# Designing a minibinder against an EthD family reductase

The target was an EthD family reductase from Bacillaceae, possibly a single domain of the protein.

Target sequence: MNMATITFCYKTDVPFNEEYYRDKHLAWCNEVLKPLGMQRYEVKKFYQALDGSKPPYQVTTTLYFESSEALQAVLASEASQEGLKDVVNFYEGFPDMFVGEVVYQ

The starting design was a 69-residue minibinder with two helices.

Starting sequence: MEEGMSEEERRRRKRRKIRRLLRMIENVFRELVRAIASGDGDDENSIVQIKFYFIYLEELIERLLELLQ

The two are predicted to dock like this:
């Protein structure tokens, strides 16, 4: 079975409070989403594109779920709504979100 | 909390927070309109994204209302 994923992408030129994200938002995600089937998460920071220009995103976070059913249940849950509302505390925008799955490793 | 901060500085901070929230509301609403106008609206993830835009707008509006009191 392939793990299901959702990736949150935060645009480069939008103010992003990394301290709140790291210490509050991710801590909440880890505590609340693991019992709901989240296996792990990965946060990447991007400093520049290979050609020296600004990357389109400064931060991306991928959440890995045990199944598509687990991810869909979380997306329909009040937990996801609470997590989404918390974005206002660290990001002055709305993240781009992409649902996917791990197909090759 | 307000220690060492004048009443005038406190009002300036509040006005900056209000402007920030208004910019966010405007931007998210524009993205919502674009998503509805350009999407075919027939799969569950498209509906989830539109729902998330509404939930986020509601939170922004609630925070704005708190500042206006």
């Amino acid at each position: 079975m392939n793990m299901a994923t959702i990736t949150f992408c935060y645009k480069t030129d939008v103010p992003f409070n990394e301290e709140y994200y790291r210490d509050k938002h991710l801590a909440w995600c880890n505590e609340v989403l693991k019992p709901l089937g989240m296996q792990r998460y990965e946060v990447k920071k991007f400093y520049q594109a290979l050609d020296g220009s600004k990357p389109p995103y400064q931060v991306t976070t991928t959440l890995y779920f045990e199944s598509s059913e687990a991810l869909q249940a979380v997306l329909a849950s009040e937990a996801s709504q609470e997590g989404l509302k918390d974005v206002v505390n660290f990001y002055e925008g709305f993240p781009d979100m992409f649902v996917g799955e791990v197909v090759y490793q | 909390m307000e220690e060492g901060m004048s009443e005038e500085e406190r009002r300036r901070r509040k006005r900056r927070k209000i402007r920030r929230l208004l910019r966010m509301i405007e931007n998210v609403f524009r993205e919502l309109v674009r998503a509805i106008a350009s999407g075919d609206g027939d799969d569950e993830n498209s509906i989830v994204q539109i729902k998330f835009y509404f939930i986020y707008l509601e939170e922004l509006i609630e925070r704005l209302l708190e500042l206006l009191q």

The site on the target combined a hydrophobic surface (Leu75, Leu84, Val87, Val88, Phe94, Met97) with polar residues such as Gln81, Lys85, Asn89 and Glu92. The binder met it mainly through its second helix, using Phe52, Tyr53, Ile55, Tyr56, Glu59, Leu60 and Arg63. From the first helix, Arg20 and Met24 reached target Glu92.

All structures and outcomes here were computed, not measured. Each trial mutated the binder and compared it with the reference, the best design up to that point. Only a variant predicted to be better replaced the reference.

## Trial 1

In this binder, Met24→Arg + Ile55→Gln was predicted to reduce binding. Arg24 kept methionine's contact with target Glu92 and added hydrogen bonds to the backbone of Val88 and Tyr91, but binder Arg20 lost its packing on Glu92. Gln55 retained target Gln81 and Lys85 while losing isoleucine's contact with Leu84. The lost packing may have outweighed the new bonds.

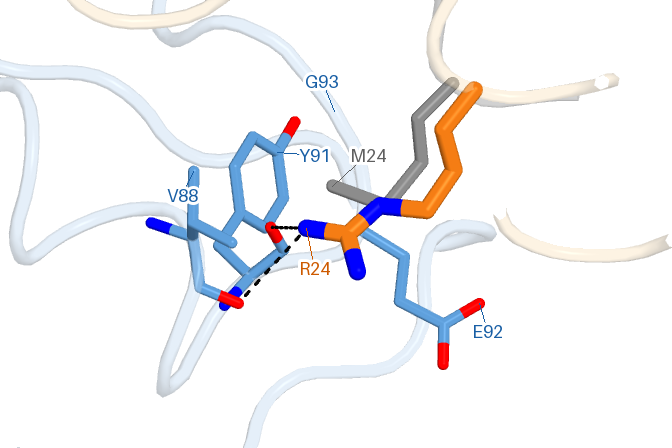
Met24→Arg near target Val88, Tyr91 and Glu92, with the old side chain gray, the new one orange and target residues blue. Throughout, dashed lines are the polar contacts of just the one model drawn; the text follows the consensus of the predictions, so the two can differ.

## Trial 2

Leu21→Phe + Glu59→Gln, one mutation in each helix, left predicted binding as it was. Position 21 had no lasting target contact in either form. Gln59 lay against target Lys85, as glutamate had, and also touched Val88, suggesting that a negative charge was dispensable here.

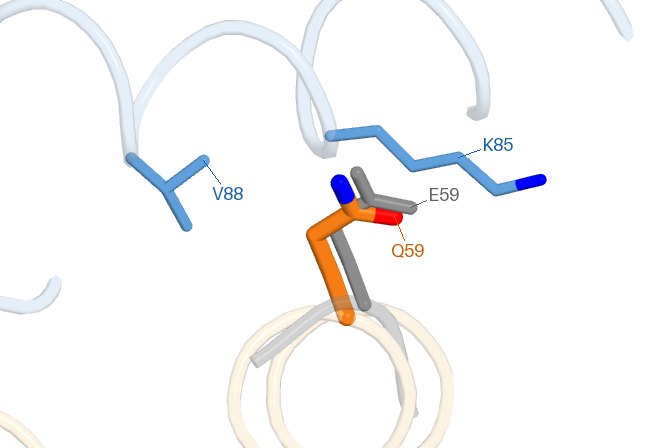
Glu59→Gln beside target Lys85 and Val88.

## Trial 3

Variant Val28→Ile + Glu44→Asp + Lys51→Glu + Phe52→Glu was modelled as a severely compromised binder, and it could not be placed reliably on the target. Of the replaced residues, only Phe52 had made substantial contact, with target Leu75, Leu84 and Met97. Burying a carboxylate among such side chains is costly, which made Glu52 the likeliest cause, though it was not tested alone.

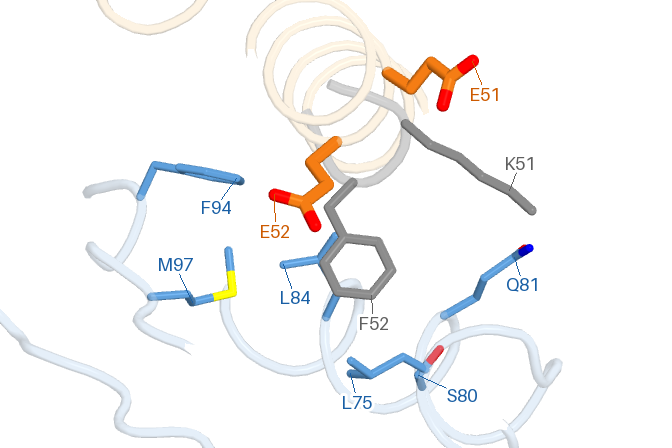
Phe52→Glu and Lys51→Glu with target Leu75, Gln81, Leu84 and Met97.

## Trial 4

Tyr53→Arg probably tightened binding, according to the prediction. Arginine packed against target Phe94, as tyrosine had, and neighbouring binder Phe52 gained contacts with target Ser80 and Phe94. Arginine's long chain and flat, charged tip suit an aromatic partner, and its flexibility may have let Phe52 settle in. This variant became the reference.

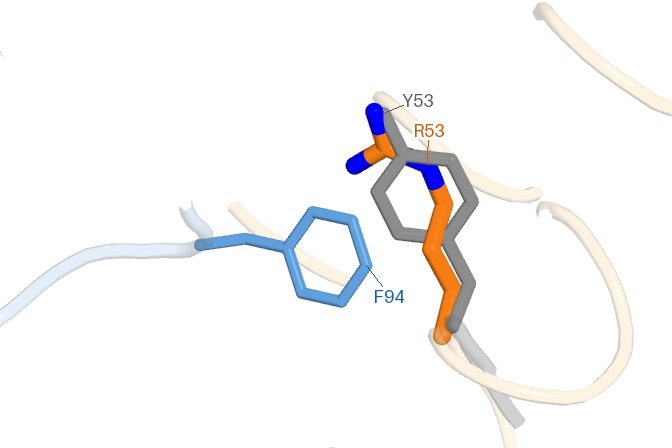
Tyr53→Arg beside target Phe94.

## Trial 5

Against the target, Met24→Asp + Tyr56→Trp made for a far worse predicted binder, with no dependable bound structure. Tyr56 had contacted target Val87, Val88, Gly93 and Phe94 and hydrogen-bonded to the Gly93 backbone. Tryptophan may have been too bulky there, while Asp24 would have brought a like charge near target Glu92. Either could have been responsible.

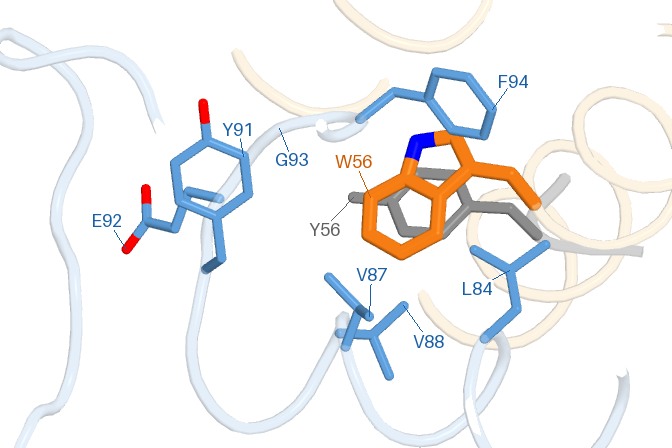
Tyr56→Trp among target Val87, Val88, Gly93 and Phe94.

## Trial 6

By the model's reckoning, Glu31→Trp was a weaker binder than the reference. Neither residue consistently touched the target, so any effect was presumably indirect. Binder Gln49 and Lys51 gained hydrogen bonds to the target backbone at Met97 and Leu75, respectively, but Phe52 lost target Phe94 and Ile55 lost target Leu84.

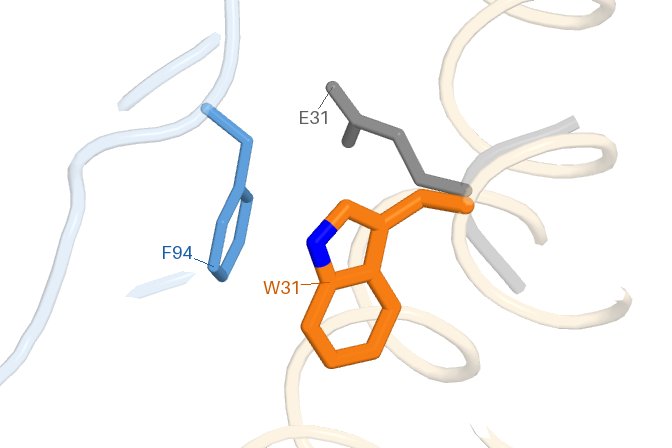
Glu31→Trp shown with target Phe94.

## Trial 7

In this binder, Arg23→Lys was not predicted to alter binding. Arginine had only grazed target Glu92, and lysine kept the positive charge without a stable contact. There was apparently little to lose.

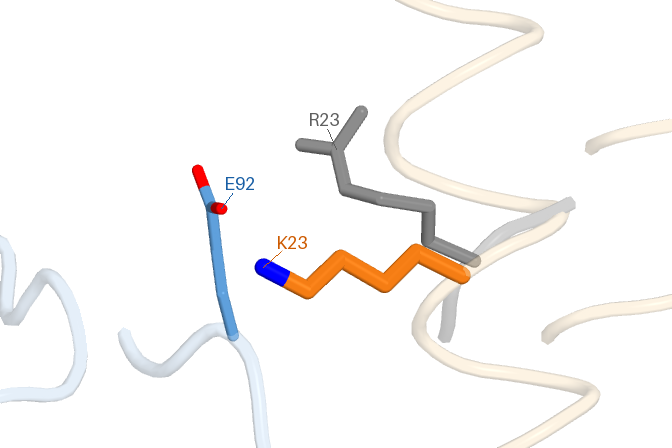
Arg23→Lys shown with target Glu92.

## Trial 8

Glu59→Asn, in the second helix, weakened predicted binding. In the reference, glutamate rested on target Lys85 and Val88. The shorter asparagine stayed on Lys85 and hydrogen-bonded to its backbone, but no longer reached Val88. Binder Tyr56 also lost Val88, and Phe52 lost target Ser80. Since glutamine had been tolerated, length seemed more important than charge.

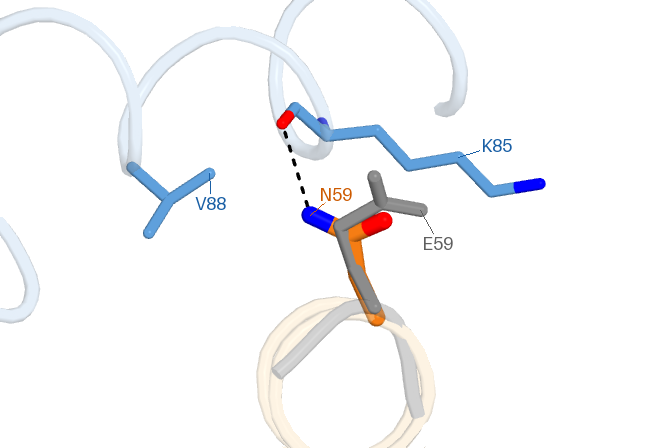
Glu59→Asn beside target Lys85 and Val88.

## Trial 9

Variant Met5→Leu + Arg11→Pro + Asn45→Asp + Phe52→Ala behaved in the model much like the reference. Positions 5 and 11 lay off the interface, and position 45 gave up only marginal contacts. Ala52 kept target Leu84 and Phe94 but lost Leu75, Ser80 and Met97. Binder Gln49 now packed on Met97 and hydrogen-bonded to its backbone, perhaps compensating. The ring at 52 was thus dispensable in this combination.

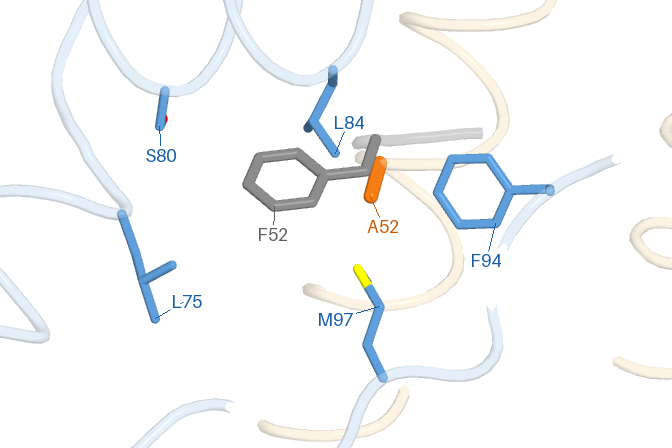
Phe52→Ala with target Leu75, Ser80, Leu84, Phe94 and Met97.

## Trial 10

Glu31→Phe + Glu44→Asp + Lys51→Arg + Phe52→Glu probably left the binder holding the target far less tightly, and the model found no convincing complex. As in trial 3, Glu52 would have faced a hydrophobic patch, where a charge might cost more than alanine's missing bulk. Both trials also included Asp44, however, so the cause remained an inference.

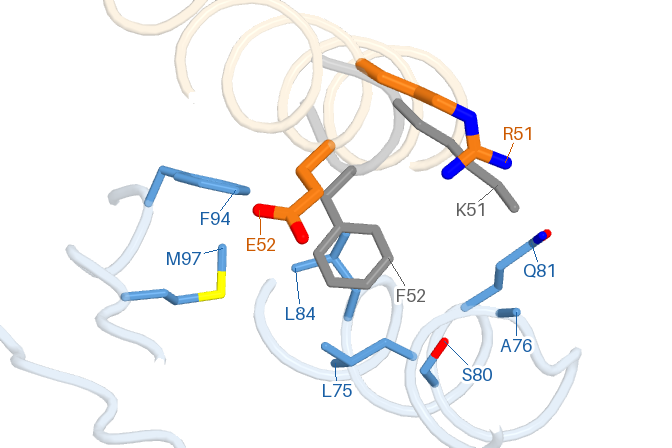
Phe52→Glu and Lys51→Arg with target Leu75, Gln81, Leu84 and Met97.

## Trial 11

Against the target, Glu31→Lys + Phe52→Gln + Tyr56→Arg + Arg63→Gln gave a much poorer predicted binder, whose placement was uncertain. Both central aromatic residues became polar, and Arg63, which had packed on target Val88 and hydrogen-bonded to Asn89, was shortened. Too many contacts were disturbed to blame any one mutation.

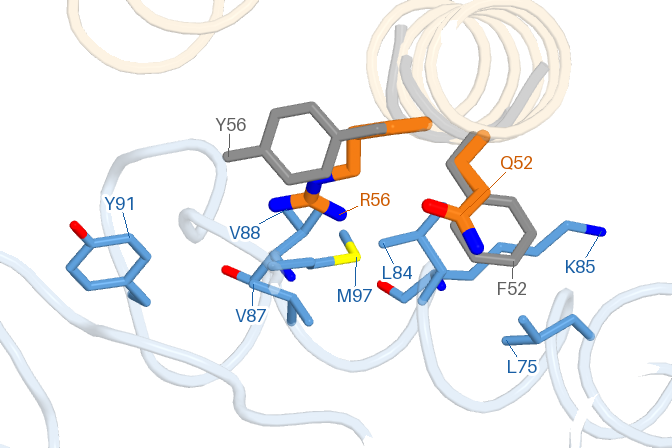
Tyr56→Arg and Phe52→Gln, laid onto the earlier design's pose, with target Leu75, Leu84, Val87 and Val88.

## Trial 12

The model judged Arg20→Lys + Glu44→Ser + Phe52→Met + Tyr56→Met weaker than the reference. Lys20 preserved the salt bridge to target Glu92, and position 44 lost only a faint contact. Met52 kept just target Leu84 and Met97. Met56 retained target Val87, Val88 and Phe94 but, lacking a hydroxyl, lost the Gly93 hydrogen bond. Hydrophobicity alone seemed insufficient to replace the two rings.

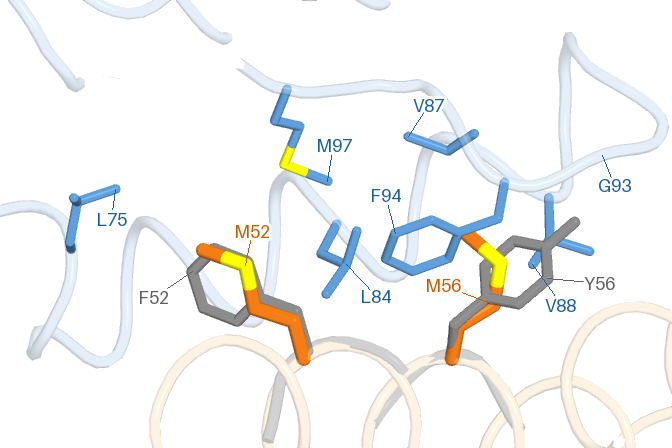
Tyr56→Met and Phe52→Met with target Leu84, Val88, Gly93, Phe94 and Met97.

## Trial 13

In this binder, Glu31→Asp made no appreciable difference to predicted binding. Neither acid engaged the target steadily. Unlike tryptophan, aspartate conserved the charge and added no bulk, which may explain its tolerance.

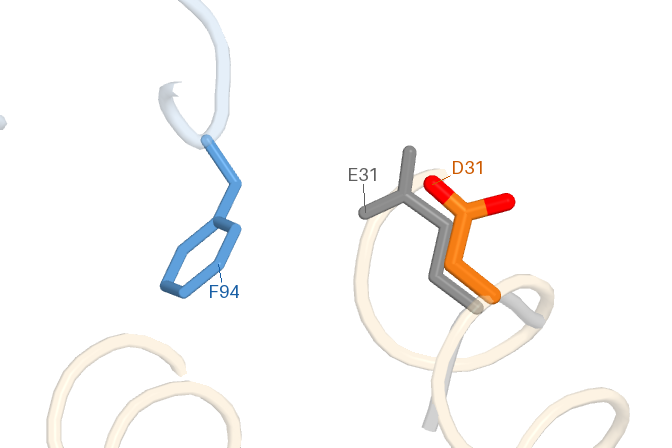
Glu31→Asp shown with target Phe94.

## Trial 14

Lys14→Arg + Glu44→Val, one mutation per helix, left modelled binding essentially unchanged. Position 14 stayed off the interface, and valine merely brushed target Gln72, as glutamate had. So light a contact apparently demanded no particular chemistry.

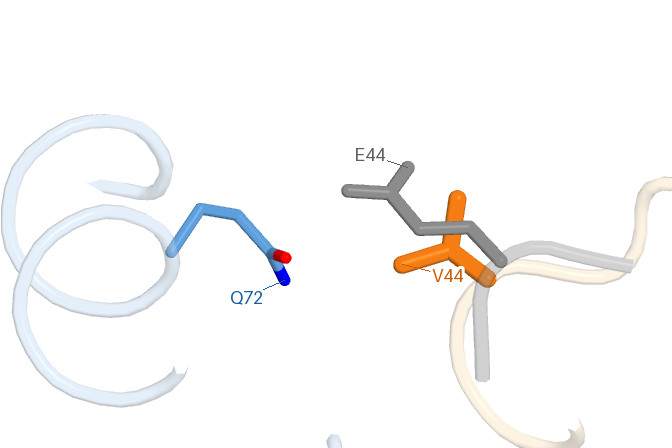
Glu44→Val near target Gln72.

## Trial 15

Variant Tyr56→His was predicted to be a greatly compromised binder. Histidine kept the hydrogen bond to the target's Gly93 backbone and the contact with Phe94, but lost packing on Val87, Val88 and Gly93. Binder Ile55 also lost target Leu84, and new contacts from Asn45 and Val48 did not compensate. This single mutation suggested that the hydrogen bond needed tyrosine's larger, more hydrophobic ring alongside it.

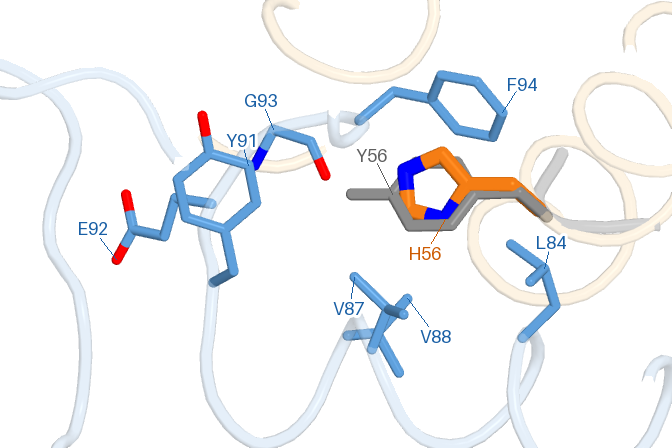
Tyr56→His among target Val87, Val88, Gly93 and Phe94.

## Trial 16

Gln49→Leu + Glu59→Asp probably loosened binding, the prediction indicated. Leu49 gained packing on target Met97, but Asp59 kept only Lys85 and lost Val88. Binder Tyr56 also lost Val88, and Arg63 lost its hydrogen bond to target Asn89. The resemblance to trial 8 pointed to the shorter side chain at 59, though Leu49 could have contributed.

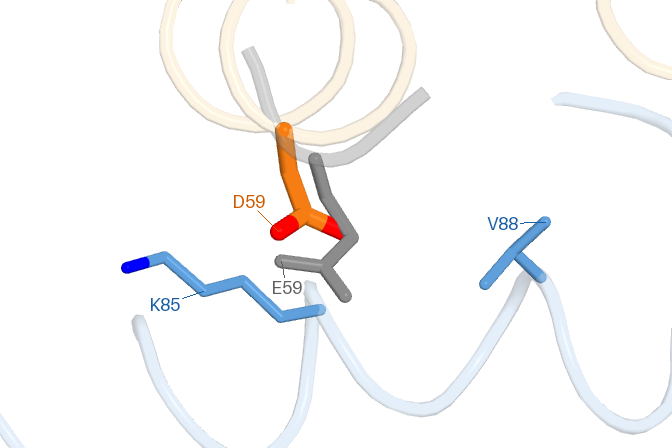
Glu59→Asp beside target Lys85 and Val88.

## Trial 17

Against the target, Arg34→Glu + Asn45→Tyr made for a better predicted binder. Asn45 had scarcely reached target Gln72 and Val99. Tyrosine packed against both and against Leu75, and hydrogen-bonded to Gln72, although binder Ile55 lost target Leu84. Position 34 made no regular contact, so Tyr45 was the likelier source of the gain, its ring and hydroxyl suiting this partly polar edge. Both mutations entered the reference.

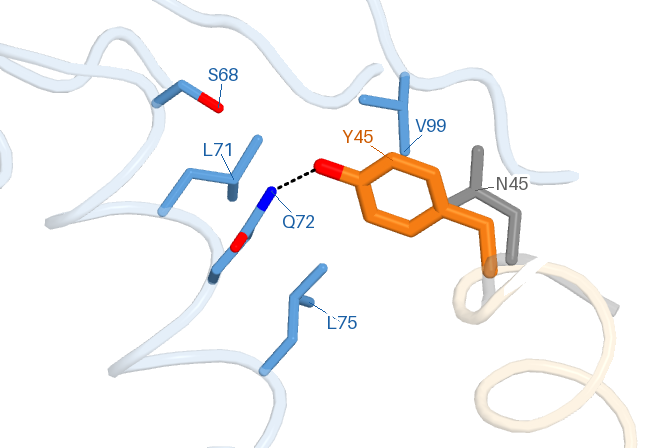
Asn45→Tyr with target Gln72, Leu75 and Val99.

## Trial 18

By the model's reckoning, Arg15→Glu + Arg20→Lys + Gln49→Asn + Phe54→Thr was stronger than the reference. Lys20 maintained the salt bridge to target Glu92, Asn49 was marginal, and positions 15 and 54 stayed off the interface. Binder Tyr56 gained a hydrogen bond to the target's Tyr91 backbone, while Val28 and Phe52 lost target Phe94 and Phe52 also lost Ser80. These contacts did not clearly explain the gain. All four mutations were carried forward.

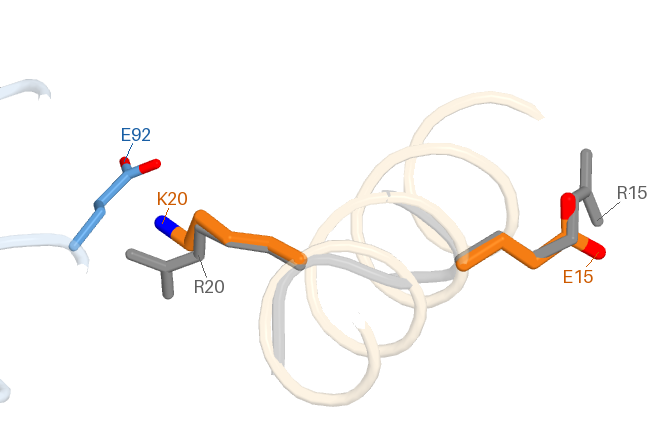
Arg20→Lys and Arg15→Glu shown with target Glu92.

## Trial 19

In this binder, Glu7→Pro + Val48→Ile left predicted binding about the same. Position 7 lay outside the interface, and isoleucine touched target Leu75 just as valine had, its extra carbon finding no new partner. The reference was retained.

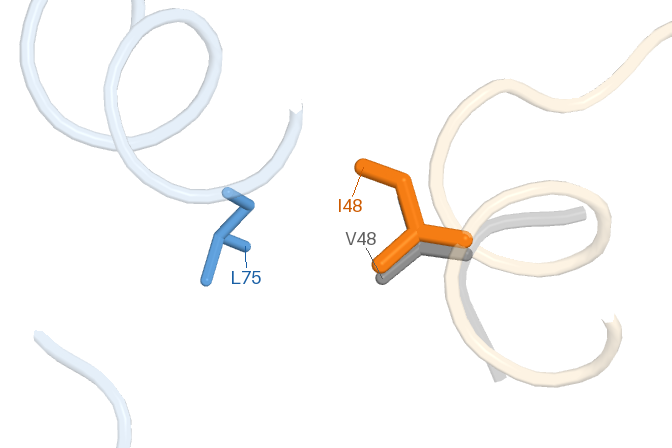
Val48→Ile beside target Leu75.

## What the target wants from a binder

The best design came from trial 18 and carried Arg15→Glu + Arg20→Lys + Arg34→Glu + Asn45→Tyr + Gln49→Asn + Phe54→Thr + Tyr53→Arg. It was predicted to bind far better than the start, with a confidently modelled interface.

Final sequence: MEEGMSEEERRRRKERKIRKLLRMIENVFRELVEAIASGDGDDEYSIVNIKFRTIYLEELIERLLELLQ

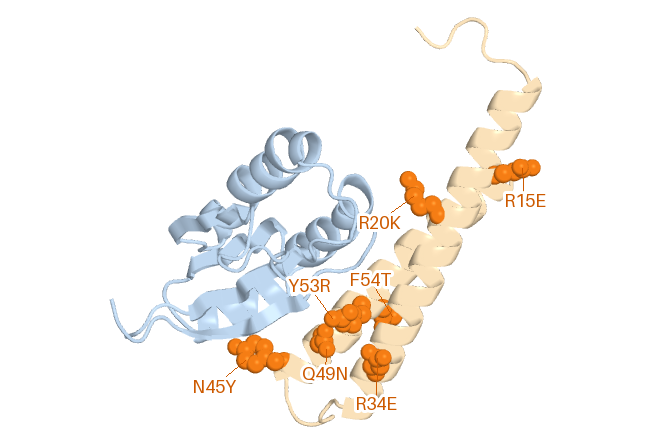
The final complex, with the target pale blue, the binder pale orange and side chains that differ from the start as orange spheres.

The predictions favored tyrosine at binder position 56, packed against target Val87, Val88 and Phe94 and hydrogen-bonded to the loop backbone. Every variant that replaced it fared worse. They also favored a nonpolar residue at 52, facing target Leu75, Leu84 and Met97, arginine at 53 against target Phe94 and, probably, tyrosine at 45 over target Gln72, Leu75 and Val99.

Around this core, the preferred designs had a positive residue at 20 for target Glu92 and a long side chain at 59 for target Lys85, with glutamine also tolerated. Binder Met24, Val48, Ile55, Leu60 and Arg63 supplied further packing.

The predictions argued against shortening position 59, placing tryptophan at 31 and, less certainly, putting polar or charged residues at 52. Extra hydrogen bonds repeatedly failed to make up for lost hydrophobic packing.